# Recognition of a bacteriophage protein by a helical minibinder

The site on this bacteriophage protein poses a mixed chemical problem. Aromatic and aliphatic side chains lie among charges of both signs, beside a strand that offers backbone hydrogen bonds. A binder must cover the nonpolar surface without stranding polar groups away from water.

Target sequence: MNEKSNIGNIASGRRIAQCWYSATEYDQIKSVMDDGHKLPSRYEDWRAGAEQREDQVRRAGGTPVRIAFDLAEFRRFCAHFRVPLDADTRSKFAALKSQIDAEAGSEPGTGVH

Starting binder, 87 residues: NSILSEKELIFIFIFLIFMIKKNGIKITKKRVIRILKEFLRQVYVVKFPKATLEDFEADWKNLKKVVDKYFDNLNEELLEELLEKIQ

The predicted pose of the binder on its target:
């Protein structure tokens, strides 16, 4: 509750995920997003910003995680839940996928699909 | 203290269930609780960096209540009902 309760102190040692786009798919991804106008027009500019966000995570004591973005999967998800294709949804999608990947990595390989 | 609405908490819960099913991971209550808590921490770090730990614990308590309320009777009919509830 007090000043020691600052949530920022919780970031240390945590995985902080973000969506990671391929150069070849970036333009297509941007073109279909509801907030696409807020995304940089050039992949290289997006990537530079993303790397800066990784640096910020490291400086806060966290571990940045790159979650390879699957546009078809994301679109199916957004259609199912009737949520917009926007930054908030992409952020939540990446965060959950990161945690699910961590859980899947803790199980013996079974070929489950 | 709580920053997230009931609708947002229910959304987070059913979002996870959908993702676990898609990834073929065994769905257990312990796993759901563990993943949701870590997910909520990341949401707070990213979206609410100025929030307090008290705020986080309030939202976690409410999210845990959502899990407790729905997990044991979870099926496709309940998932559809919850999906409609968050619209």

All structures and binding outcomes here are computed predictions, not measurements. Each trial modifies the parent, the best design so far, and replacements carry forward only where stated.

## Trial 1: M19F

M19, in binder helix 1, lies against target F93, K97 and I100. M19F renders the binder neither more nor less potent in predicted binding. The ring adds target F77 and L96, but binder L16 loses target I100, perhaps offsetting the gain.

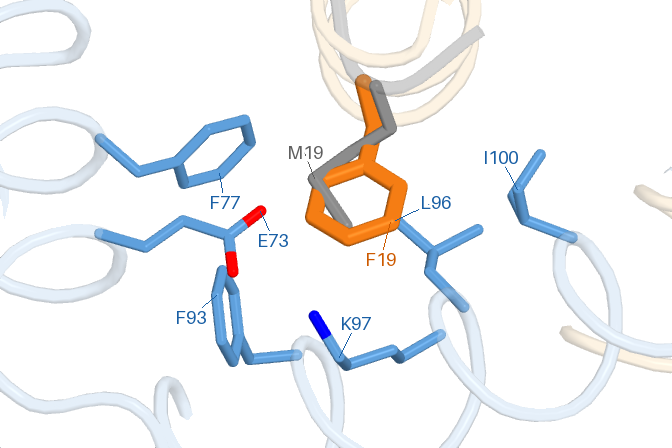
M19F near target F77, L96 and I100, with the old side chain gray, the new one orange and target residues blue. Dashes in these pictures mark polar contacts in a single prediction; the discussion ignores those that don't recur across predictions.

## Trial 2: K47R/Q87W

Binder K47, in helix 2, forms a salt bridge with target D88, and terminal Q87 touches target R82. It would seem that K47R/Q87W leaves predicted affinity lower. Both contacts survive and W87 hydrogen-bonds to the backbone of target F81, so the contacts do not explain the decline.

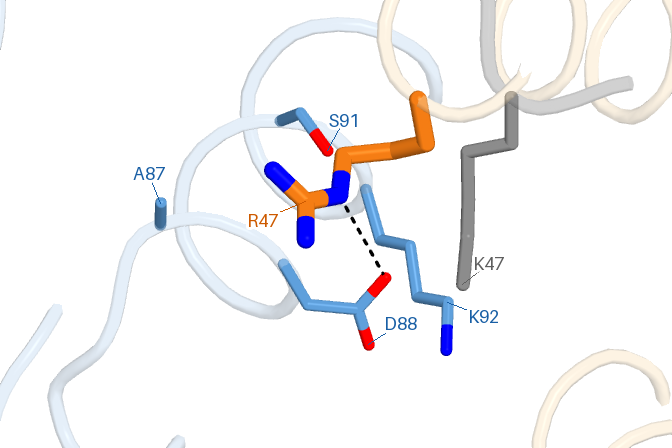
K47R near target D88 and K92.

## Trial 3: K26E/L53G

Binder loop residue K26 grazes target E107. L53, in helix 3, touches target I10 and S5, sharing a backbone hydrogen bond with the latter. The K26E/L53G variant is predicted to perform on par with the parent. Neither new residue keeps a steady contact, suggesting that these interactions are dispensable.

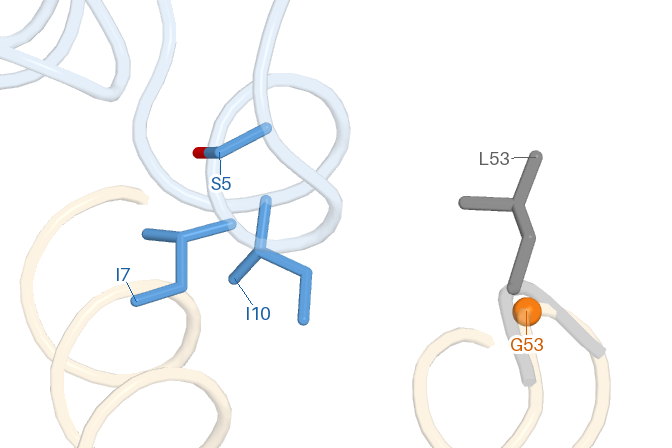
L53G near target S5, I7 and I10.

## Trial 4: R31K/L53K

R31, in binder helix 2, pairs with target E103 and E107, while L53 meets target S5 and I10. With R31K/L53K, modelled binding stays put. K31 only brushes the two acids and K53 disengages, so both positions appear peripheral.

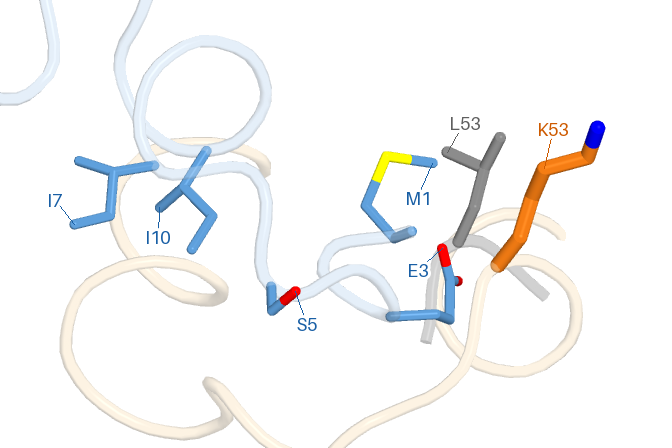
L53K near target E3, S5 and I10.

## Trial 5: I35K/Q42N

In binder helix 2, I35 rests on target E103. Q42 contacts target I16, A17 and A95, hydrogen-bonding to the A17 backbone. The I35K/Q42N form is predicted to perform better than the parent, and succeeds it.

N42 preserves those contacts with a shorter amide. K35 forms a salt bridge with target E103 and a hydrogen bond to the backbone of target Q99. Giving a carboxylate a cation in place of a hydrocarbon plausibly helps, although neither replacement is tested alone.

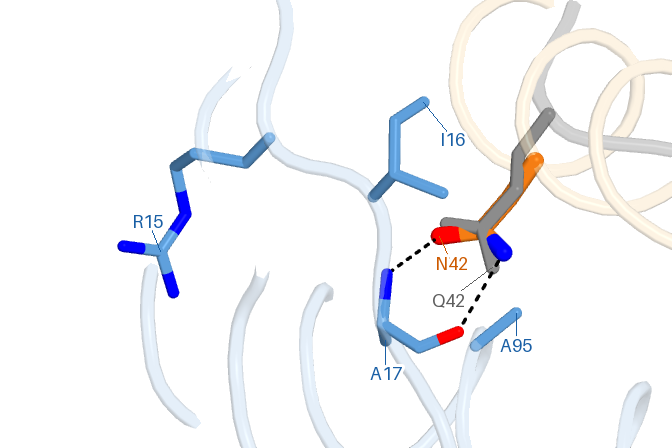
Q42N near target I16, A17 and A95.

## Trial 6: L83A

L83, in binder helix 4, leans on target F81. L83A leaves the binder's computed hold as it was. Alanine loses the contact, which may matter little because helix 1 also covers that ring.

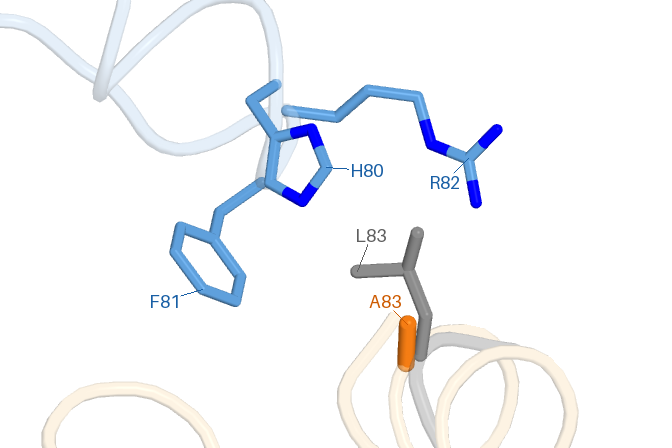
L83A near target H80, F81 and R82.

## Trial 7: F39I

F39, in binder helix 2, sits against target K92, A95 and L96. F39I renders the binder more potent in predicted binding and is carried forward. Isoleucine touches target A95, L96 and Q99, while binder I12 and V43 now reach target K92. The smaller side chain may let both helices settle closer.

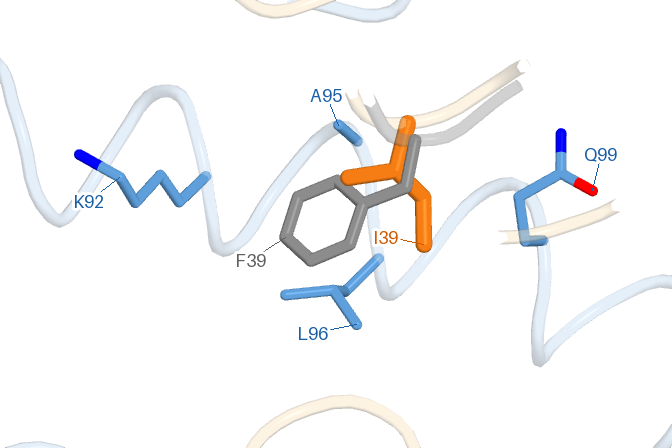
F39I near target K92, A95, L96 and Q99.

## Trial 8: I25V/V45L

Binder loop residue I25 touches target I100 and E103, and V45, in helix 2, nestles among target I7, I10, A11 and I16. It would seem that I25V/V45L leaves predicted affinity far lower. V25 loses target I100 and L45 loses target I7. Both remain nonpolar, so a poorer fit at either position is the likely cause.

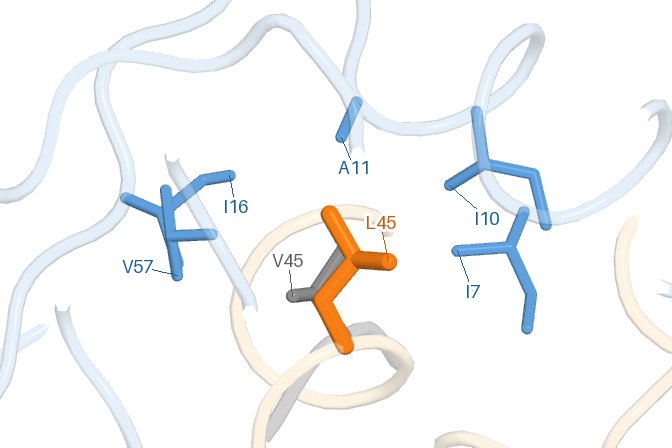
V45L near target I7, I10, A11 and I16.

## Trial 9: F18M/E38M

F18, in binder helix 1, contacts target F77, H80 and F81, while E38, in helix 2, pairs with target R14. The F18M/E38M variant is predicted to perform far worse than the parent. The binder shifts, with M18 merely grazing target R76 and M38 touching target Q99. Lost aromatic packing, the lost salt bridge or both could be responsible.

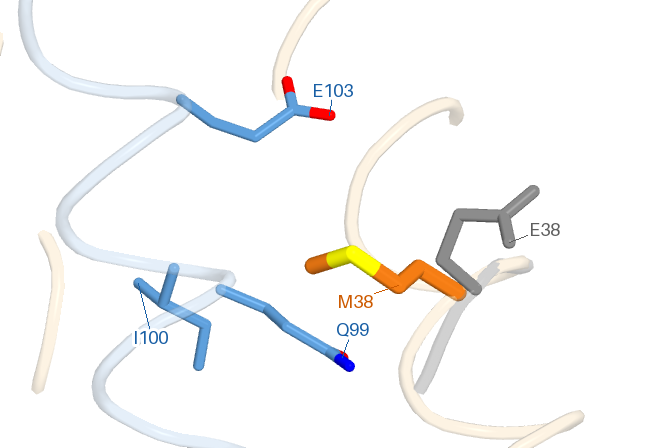
E38M near target Q99, I100 and E103, with the old binder superimposed on the new pose.

## Trial 10: K50R

Binder loop residue K50 scarcely reaches target N6. With K50R, computed binding stays put. Arginine keeps the charge and the same marginal contact, probably leaving the target little to distinguish.

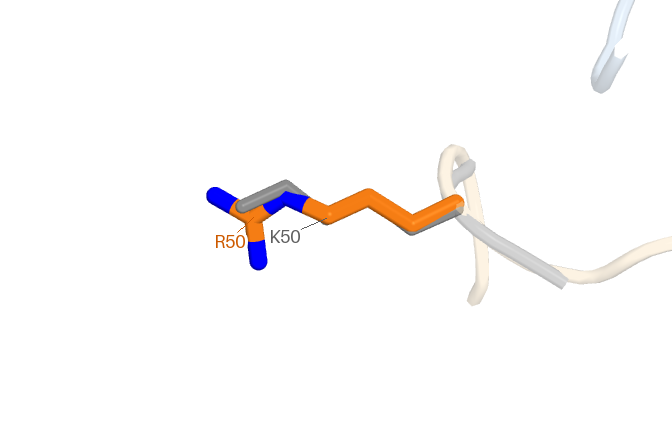
K50R, with no target residue close enough to draw.

## Trial 11: I12W

I12, in binder helix 1, lies against target K92. The I12W form is predicted to perform far worse than the parent. Tryptophan touches the same lysine, so the contacts offer no clear explanation, though its bulk may disturb the seating of the helix.

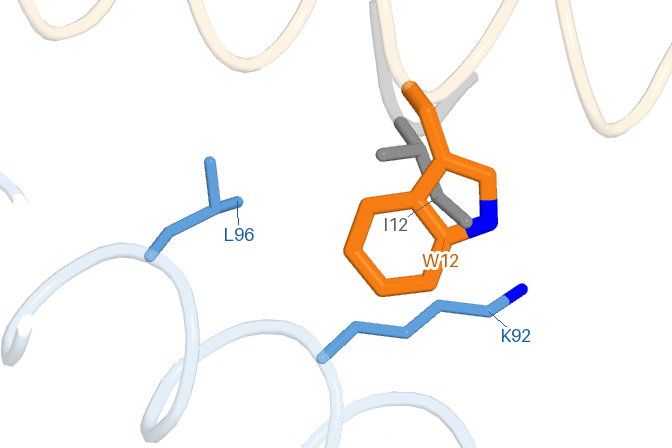
I12W near target K92 and L96.

## Trial 12: K35N/N42L

Binder K35 engages target Q99 and E103, and N42 bonds to the backbone of target A17. K35N/N42L leaves the predicted hold far looser. The binder adopts a different pose: N35 hydrogen-bonds to target Q99 and E103 without a salt bridge, and L42 lies against target F77, K92 and F93. Leucine's side chain cannot hydrogen-bond to the strand, which may compound the loss of charge.

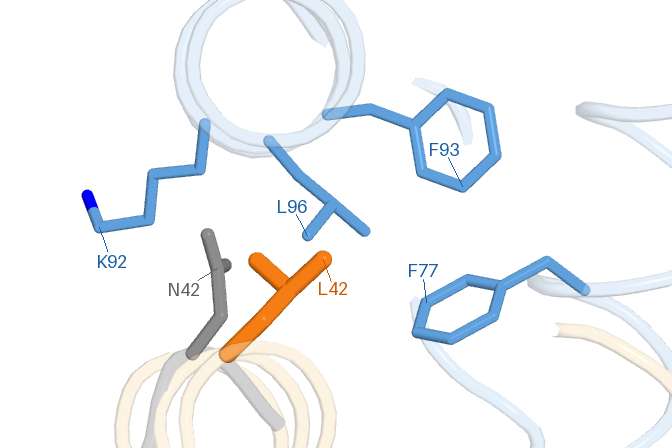
N42L near target F77, K92 and F93, with the old binder superimposed on the new pose.

## Trial 13: R31A

Binder R31 forms a salt bridge with target E103. R31A renders the binder neither more nor less potent in modelled binding. Alanine makes no lasting contact, but binder K35 probably suffices as a partner for that acid.

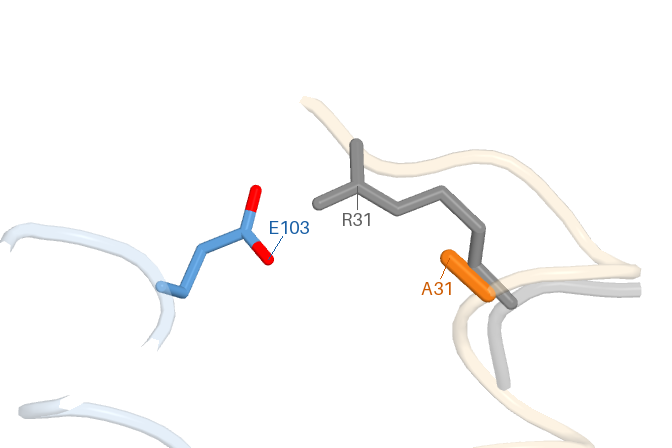
R31A near target E103.

## Trial 14: F11K

F11, in binder helix 1, contacts target F81, V83 and K92. It would seem that F11K leaves predicted affinity higher, and this variant becomes the parent. Lysine only skims target V83 and K92, while binder F15 gains target V83 and binder K22 pairs with target E73. The benefit may therefore be indirect, arising from a small adjustment of the helix.

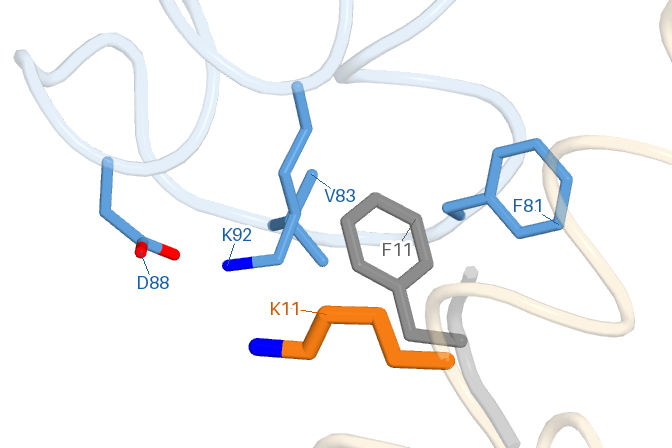
F11K near target F81, V83, D88 and K92.

## Trial 15: F15M/R31F

F15, in binder helix 1, spans target F77, F81, V83, K92 and L96, and R31 pairs with target E103. The F15M/R31F variant is expected to perform on par with the parent. M15 keeps all those partners except K92, and F31 still touches the acid. Flexible methionine can apparently fill much of the ring's space.

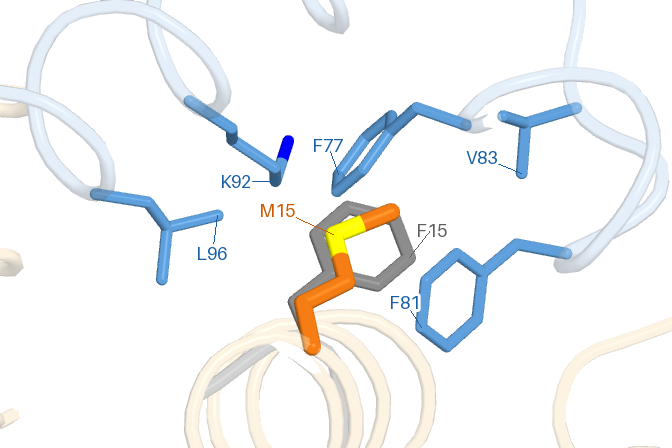
F15M near target F77, F81, V83 and L96.

## Trial 16: L83F

Binder L83 now touches target F81 and R82. With L83F, predicted binding stays put. The ring also reaches target H80, but since alanine was equally neutral, packing here seems to count for little.

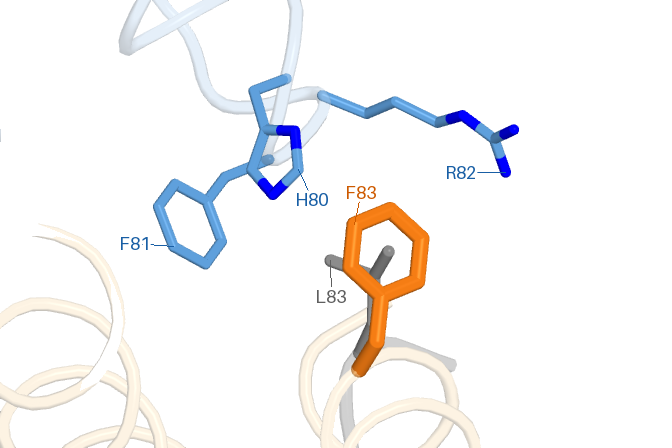
L83F near target H80, F81 and R82.

## Trial 17: E38D/E84L

Binder E38 pairs with target R14 and touches target Q99, while E84, in helix 4, pairs with target R82. The E38D/E84L form is predicted to perform on a par with the parent. D38 retains its salt bridge and L84 disengages, suggesting that a shorter acid suffices and that the helix 4 bridge is expendable.

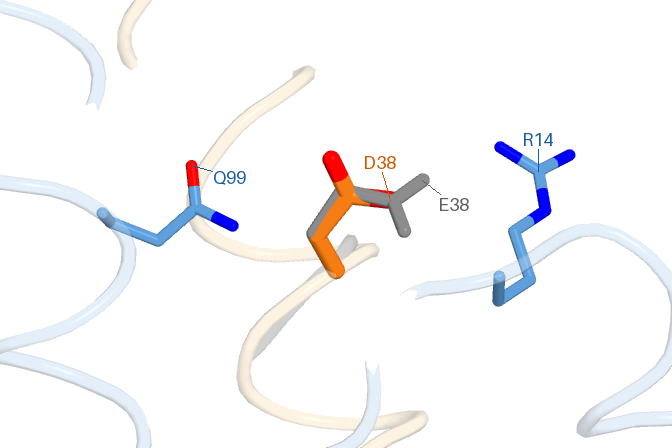
E38D near target R14 and Q99.

## Trial 18: I14F/F15I

In binder helix 1, I14 touches target F81, and F15 covers the patch around target F77, F81 and L96. I14F/F15I leaves the computed hold far looser. F14 keeps its partner, but I15 loses target V83 and K92, and binder F18 and M19 lose target F77. Branching near the backbone at 15, or added bulk at 14, may misalign this helical face.

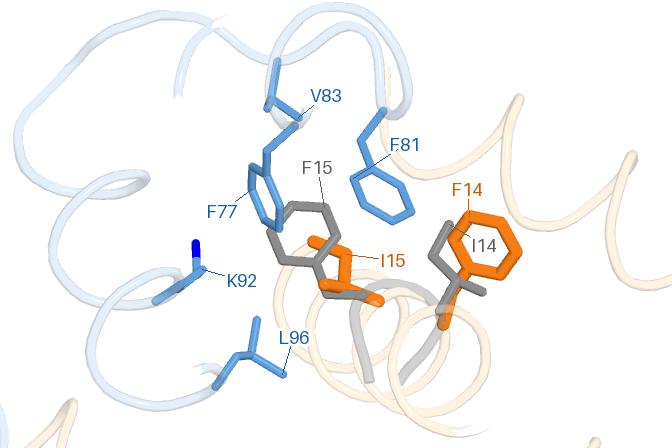
I14F and F15I near target F77, F81, V83 and L96.

## Trial 19: R34G/K35R

In binder helix 2, R34 and K35 both pair with target E103, and K35 also bonds to target Q99. R34G/K35R renders the binder neither more nor less potent in predicted binding. Glycine loses contact, but R35 engages both target residues, so a cation at 35 seems sufficient.

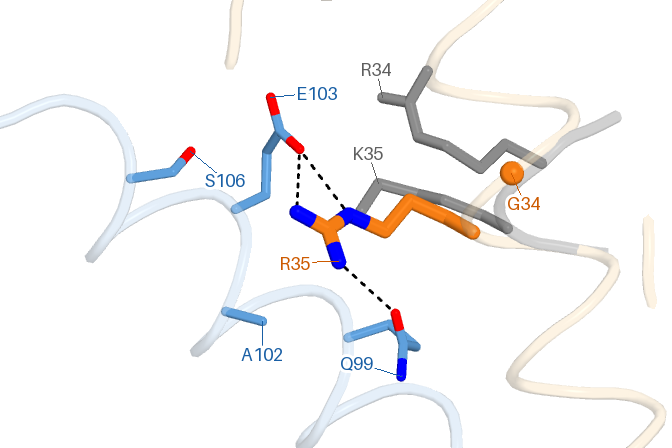
R34G and K35R near target Q99, A102 and E103.

## The design carrying F11K/I35K/F39I/Q42N

The best design overall comes from trial 14 and is predicted to bind far better than the start.

Final sequence: NSILSEKELIKIFIFLIFMIKKNGIKITKKRVIRKLKEILRNVYVVKFPKATLEDFEADWKNLKKVVDKYFDNLNEELLEELLEKIQ

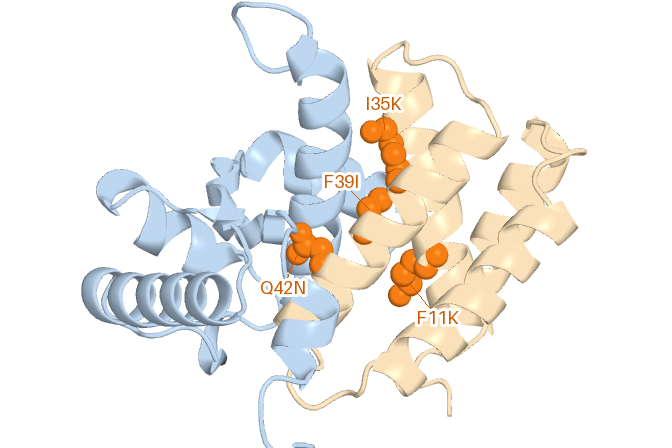
The final complex, with the target pale blue, the binder pale orange and side chains that differ from the start as orange spheres.

## What the target wants

The predictions favor a closely fitted nonpolar face on binder helix 1, with I14, F15, F18 and M19 covering target F77, F81 and L96. Methionine is tolerated at 15 and phenylalanine at 19. Nearby, lysine is preferred to phenylalanine at 11, and isoleucine to tryptophan at 12.

On binder helix 2, they favor a cation at 35 for target E103, an acid at 38 for target R14, isoleucine at 39, an amide at 42 for the backbone of target A17, and valine at 45 beside target I10 and I16. Except at 39, these preferences rest on paired replacements.

Binder positions 31, 34, 53, 83 and 84 appear permissive. Besides I12W, the predictions argue most strongly against the pairs that reshape the nonpolar fit (I14F/F15I, I25V/V45L) or remove aromatic and polar anchors (F18M/E38M, K35N/N42L).